Interface edits in a nanobody designed against a Pseudomonas cavernicola AraC family regulator

The target was an AraC family transcriptional regulator from Pseudomonas cavernicola, possibly a single domain of the protein. All structures and binding effects were predicted by evaluating computer-generated interfaces, and none was measured.

Target sequence: MAQGGSSYVEVLDRARFAISRMLLKETELSIKLIAELIGYSDAASFNRAFRRWTASTPQGWRLERQLRA

Starting nanobody sequence: QVQLVESGGGLVQPGGSLRLSCAASGSDFSSSHMGWYRQAPGKQRELVAHISDTGFIDYADSVKGRFTISRDNAKNTVYLQMNSLKPEDTAVYYCNERKFSDDDDGGPPDPGSQSWGQGTQVTVSS

Backbone model:
């Protein structure tokens, strides 16, 4: 198991995952701005990653969580 | 062809625990995204928990802190540990396998990119 290279990429992806969910839930920042803040070149790349992480779009995920209040 | 077989459902009292298992065959499990969904009578099927091929996990808010999804790639199995069960958790629980590609543009997944198990009943009743 190539833990060294996987460790770097895994740590970055885990951080992006945690931060993106926090920003989506706790702020009104646009999807595009969130993508830029966490290091994606564009919203489409962020959308792909987020769907891979959660099976949901960032917008859909946000709406579901923010409406609980 | 992918086959998903759920097990571990049953009748349990409120506050109790159950562990569901879903054994997969006929696919490259380690590259598959796995999930648990549930459907109560007269209600829409809803996501309970999702675990990506690389271990990213997300939960529905209604189960967060009580349920834990995990996977064992060596056994081609995904698990759902359900603790602190409530009557509102009563439902048929379905295992789901999805395939995603890197060139997916974030649209809805193709219907043929998913496989479902037959479901296992969980009943939480005093």
């Amino acid at each position: 198991m190539a833990q060294g290279g996987s460790s770097y990429v895994e740590v970055l992806d885990r951080a992006r995952f945690a931060i993106s969910r926090m920003l989506l839930k706790e702020t009104e920042l646009s999807i595009k701005l969130i993508a830029e803040l966490i290091g994606y070149s564009d919203a489409a790349s962020f959308n792909r990653a987020f769907r891979r992480w959660t099976a949901s779009t960032p917008q859909g995920w946000r709406l579901e969580r923010q409406l609980r209040a | 062809q992918v086959q998903l077989v759920e097990s571990g459902g049953g009748l349990v009292q409120p506050g109790g625990s159950l562990r569901l298992s879903c054994a997969a065959s006929g696919s490259d499990f380690s590259s598959s995204h796995m999930g648990w969904y549930r459907q109560a009578p007269g209600k829409q099927r809803e996501l309970v928990a999702h675990i990506s091929d690389t271990g990213f996990i997300d939960y529905a808010d209604s189960v967060k802190g009580r349920f834990t999804i995990s996977r064992d790639n060596a056994k081609n199995t995904v698990y759902l540990q359900m603790n602190s069960l409530k009557p509102e958790d009563t439902a048929v629980y379905y295992c789901n396998e999805r395939k995603f590609s890197d060139d997916d543009d974030g649209g809805p997944p193709d219907p043929g990119s998913q496989s479902w198990g037959q479901g296992t009943q969980v009943t939480v009743s005093s």

Numbering runs sequentially along each chain, without an antibody scheme. The site was largely helical and rich in arginine. It included target R14, R21, R51, R52 and R65, the aromatic residues F17, W53 and W61, and a loop from A55 to T57. The starting nanobody met it mainly through CDR2 and CDR3.

The first trial, F56K in CDR2, was expected to reduce affinity. Binder F56 had rested against target D13, R14, F17 and W53, and the lysine variant could not be placed reliably. A flexible, positive side chain was probably a poor substitute for a ring among aromatic residues and beside an arginine.

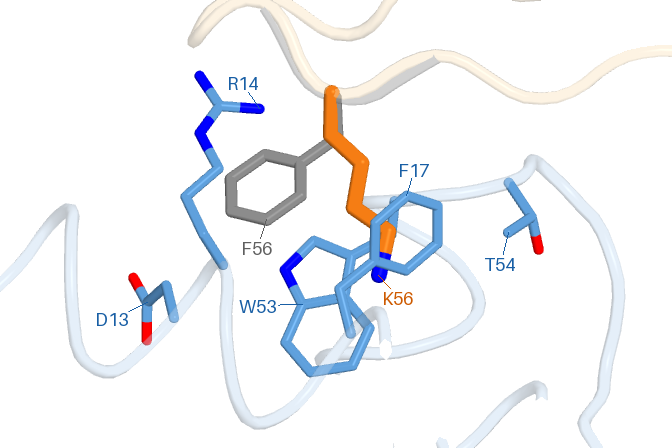
F56K overlaid on the earlier pose near target D13, R14, F17 and W53, with the old side chain gray, the new one orange and target residues blue. Throughout, dashed lines are the polar contacts of just the one model drawn; the description keeps to bonds found in a majority of the models.

S52R, also in CDR2, was predicted to reduce affinity. Binder S52 had only grazed target R52 and W53, and the variant had no dependable binding mode. Arginine may have been too large for the space or repelled by the target's positive charge.

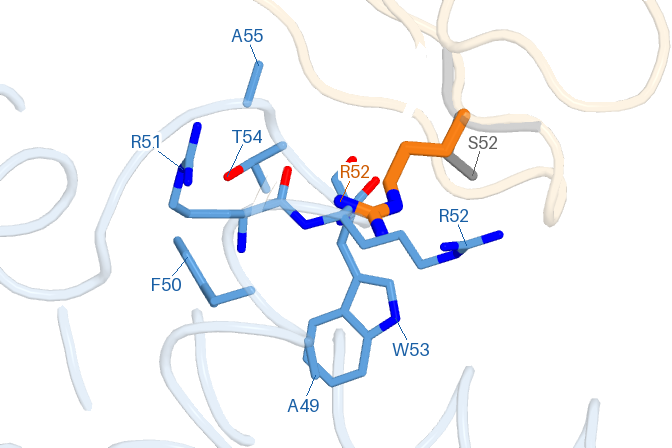
S52R overlaid on the earlier pose beside target R51, R52 and W53.

For H50Y/F56H/G107W, the expectation was reduced affinity. Binder H50 had lain against target T54 and A55, F56 had occupied the aromatic patch, and the backbone of G107 in CDR3 had hydrogen-bonded to target R51. The new complex was too uncertain to show whether added bulk or the more polar ring at 56 was responsible.

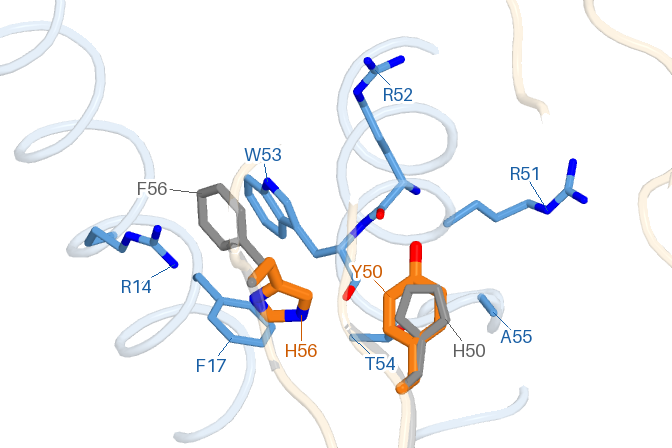
F56H and H50Y overlaid on the earlier pose near target F17, W53, T54 and A55.

F100D in CDR3 was expected to reduce affinity. Binder F100 had covered target R51 and A55, whereas the aspartate variant lacked a reliable placement. A negative charge might seem suited to this basic surface, but it apparently could not replace the ring's broad contact.

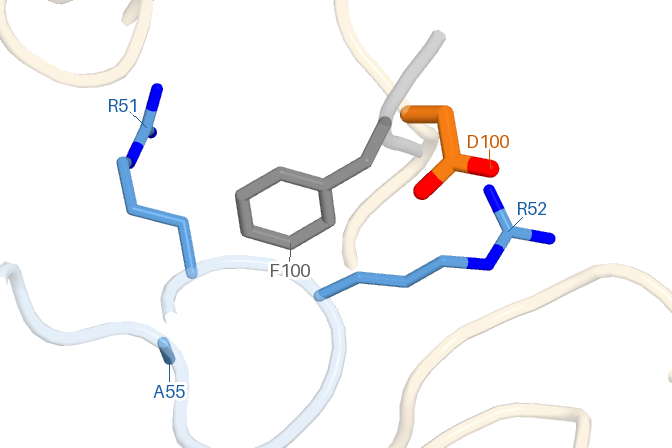
F100D overlaid on the earlier pose near target R51, R52 and A55.

Reduced affinity was predicted for H50Q/T54L/D102S. These edits changed binder H50, which met the target loop, binder T54, whose backbone bonded to target R14, and binder D102, which formed a salt bridge with target R52. Serine could not preserve that charge pair, but with no trustworthy model of the complex, the effects could not be separated.

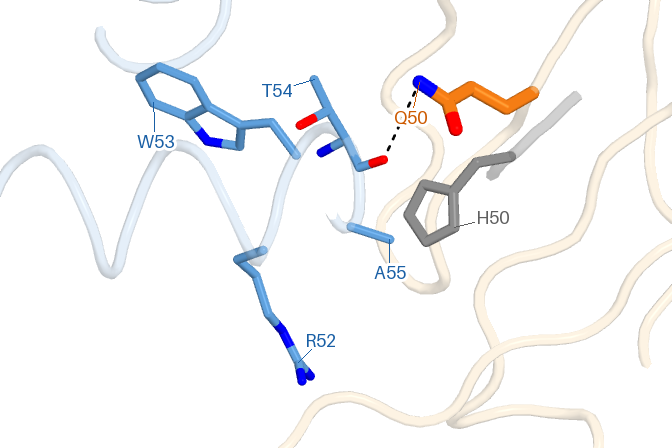
H50Q beside target W53, T54 and A55.

The next trial, H33F/D58N, was expected to reduce affinity. Binder H33 in CDR1 had contacted target R52 and hydrogen-bonded to its backbone. Binder D58 had formed salt bridges with target R21 and R65 and a hydrogen bond with W61. The variant's placement was uncertain, and losing either the histidine's bond or the aspartate's charge could have contributed.

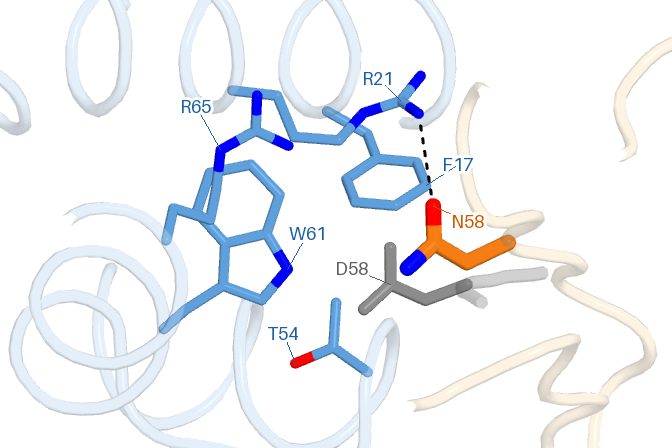
D58N among target R21, W61 and R65.

F100M was predicted to reduce affinity. The contacts of binder F100 with target R51 and A55 gave way to a poorly defined complex. Since both methionine and aspartate fared worse, the position probably needed a flat, rigid ring that could lie along an arginine, beyond hydrophobicity alone.

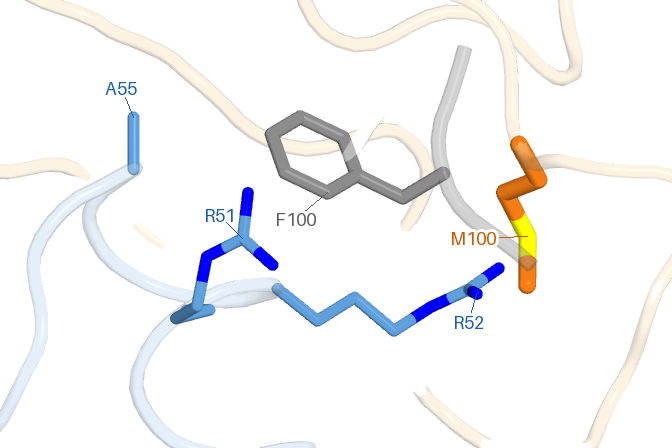
F100M overlaid on the earlier pose near target R51, R52 and A55.

P108F in CDR3 was expected to enhance affinity and was carried forward in the best design so far. Binder P108 had brushed target R51, and the phenylalanine made only light contact with R51 and T57. Elsewhere, binder D58 gained packing against target W61. These small changes did not clearly explain the gain, although replacing proline may have let the loop settle differently.

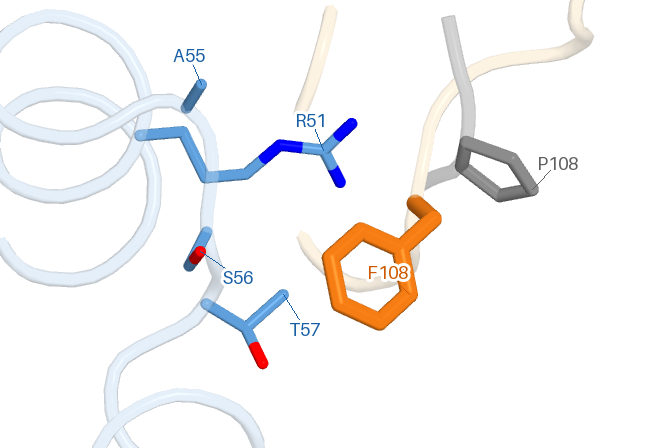
P108F near target R51 and T57.

With S52P/S101V/D105E, affinity was expected to be greatly reduced. In the best design so far, binder S52 lay against target W53, the backbone of S101 bonded to target R52, and D105 had no persistent contact. The variant could not be positioned with confidence. Proline or the branched valine may have distorted a loop, but neither was tested alone.

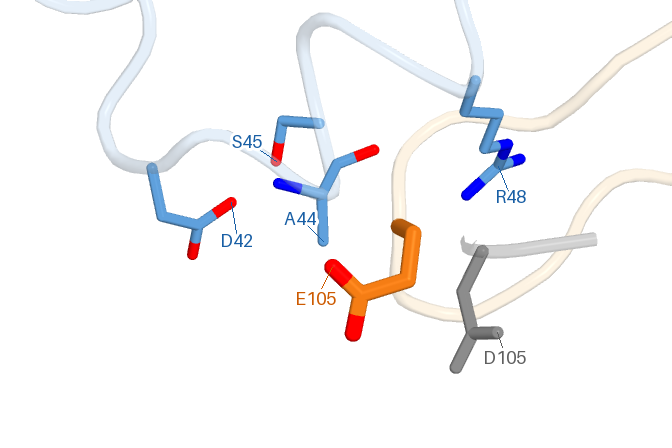
D105E overlaid on the earlier pose near target D42, A44, S45 and R48.

H33F alone was predicted to reduce affinity. The phenylalanine spread across target R52, W53, T54 and A55, and binder D53 gained a salt bridge with target R52, but the histidine's hydrogen bond disappeared. Binder H50 and R98 also lost contacts with target A55, and G107 lost its bond to target R51. In these surroundings, wider packing apparently did not repay the losses.

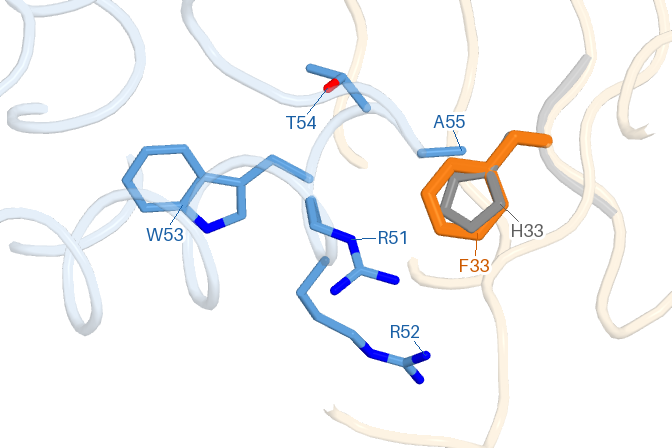
H33F near target R52, W53, T54 and A55, with the earlier binder overlaid on the new pose.

G107A was expected to leave affinity about unchanged and was not retained. The backbone hydrogen bond from binder G107 to target R51 gave way to a glancing contact, suggesting that this bond contributed little.

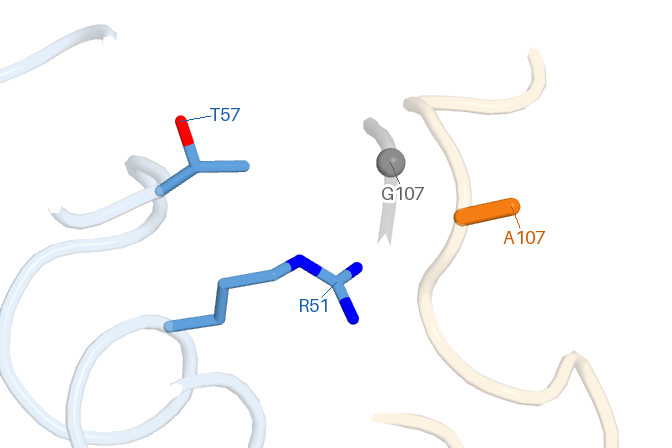
G107A near target R51 and T57.

Enhanced affinity was predicted for H33F/H50Q/R98Y, which became the best design so far. Binder F33 again spanned target R52 to A55, with the same salt bridge gained at binder D53 and the same bond lost at G107. Binder Q50 gave up the histidine's hydrogen bond to the backbone of target W53 and only skimmed T54 and A55. In CDR3, Y98 packed against target A55, where the arginine had bonded to the backbone. Because H33F alone had been unfavorable, the companion edits probably accommodated the ring or compensated for it, although their shares were unknown.

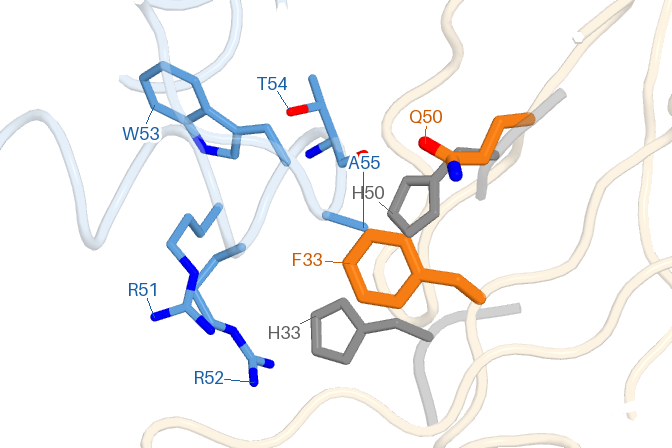
H33F and H50Q beside target R52, W53, T54 and A55.

G55Y/G107A was expected to enhance affinity greatly, and both edits were kept. Binder Y55 in CDR2 preserved the glycine's backbone bond to target R14. Binder position 107, by then without a steady contact, gained a backbone-to-backbone hydrogen bond with target T57. Binder L47 added a backbone bond to target R68, Q50 packed against target T54, and D104 formed a salt bridge with target R51. Replacing the glycines may have steadied both loops. G107A had been neutral only in an earlier background, so the gain could not be assigned to G55Y alone.

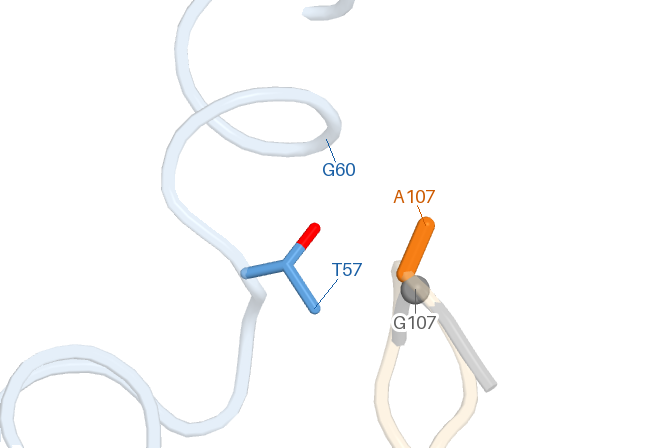
G107A near target T57 and G60.

S101V/P109I, both in CDR3, was predicted to reduce affinity sharply. Binder I109 kept the proline's contact with target A55, but V101 lost the serine's backbone bond to target R51. Binder D104 lost its salt bridge and backbone bond to R51, and A107 switched from target T57 to R51. Losses at unedited positions suggested that the loop had shifted.

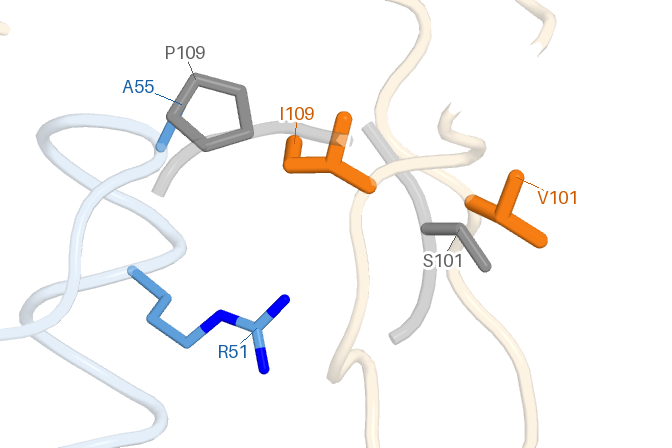
P109I and S101V near target R51 and A55, with the earlier binder overlaid on the new pose.

A large reduction in affinity was expected from F33V/F56W/D102E. Binder F33 and F56 had both packed broadly, while D102 had only faint contact with target R51 and R52. No reliable complex emerged. Valine may have been too small or tryptophan too large, but the trial did not distinguish these possibilities.

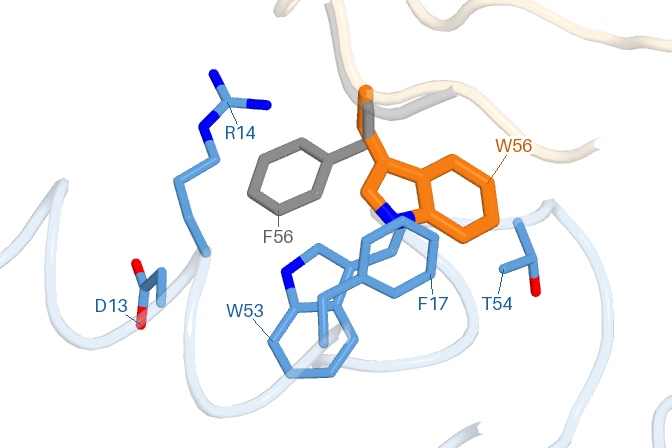
F56W overlaid on the earlier pose near target D13, R14, F17 and W53.

F33G/F56M/D58E was expected to reduce affinity greatly. It removed the binder rings that flanked target W53 and lengthened the acid that paired with target R21 and R65. The binding mode was unresolved, plausibly through lost packing, a displaced charge or both.

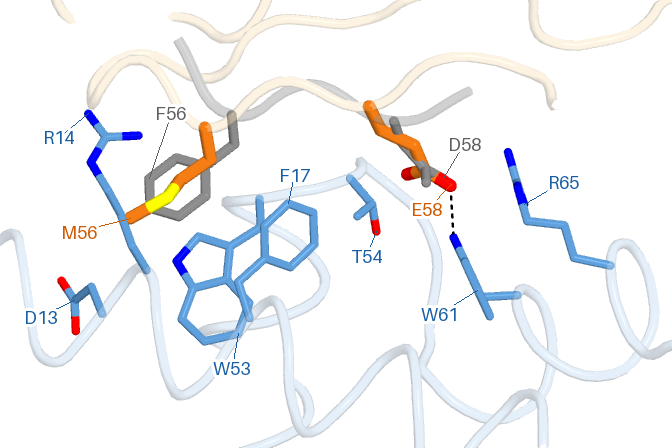
F56M and D58E near target F17, W53, W61 and R65.

The best design overall carried H33F/H50Q/G55Y/R98Y/G107A/P108F. It had a confidently modelled interface and was expected to bind much more strongly than the starting nanobody.

Final nanobody sequence: QVQLVESGGGLVQPGGSLRLSCAASGSDFSSSFMGWYRQAPGKQRELVAQISDTYFIDYADSVKGRFTISRDNAKNTVYLQMNSLKPEDTAVYYCNEYKFSDDDDGAFPDPGSQSWGQGTQVTVSS

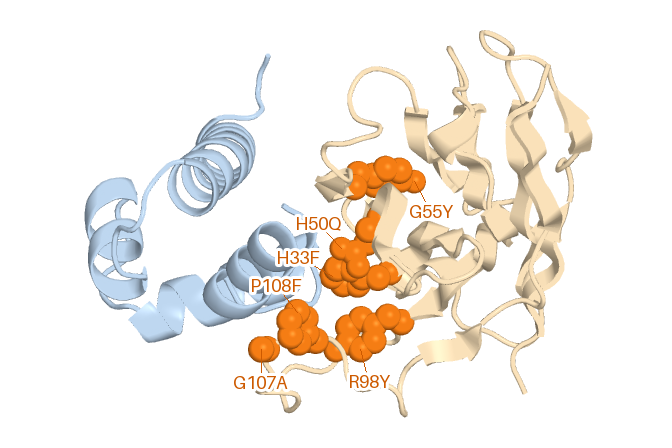
The final complex, with the target pale blue, the binder pale orange and side chains that differ from the start shown as orange spheres.

For this target, the predictions favored aromatic packing supported by well-placed acids. Binder F56 covered target F17 and W53, and F100 lay against target R51 and R52. F33 spanned target R52 to A55 but was favored only together with Q50 and Y98. Binder D58 paired with target R21 and R65, D104 with R51, and the framework residues E46 and D61 with R68 and K25. Backbone hydrogen bonds from CDR2 to target R14, R21 and R65, and from binder S101 and A107 to target R51 and T57, made loop shape likely to matter as well. The predictions also favored F108 and the pairing of Y55 with A107. They argued against positive charge at binder 52 or 56 and against replacing the ring at 100 with aspartate or methionine. Changes to D58 or S101 also appeared best avoided, although these were tested only in combination.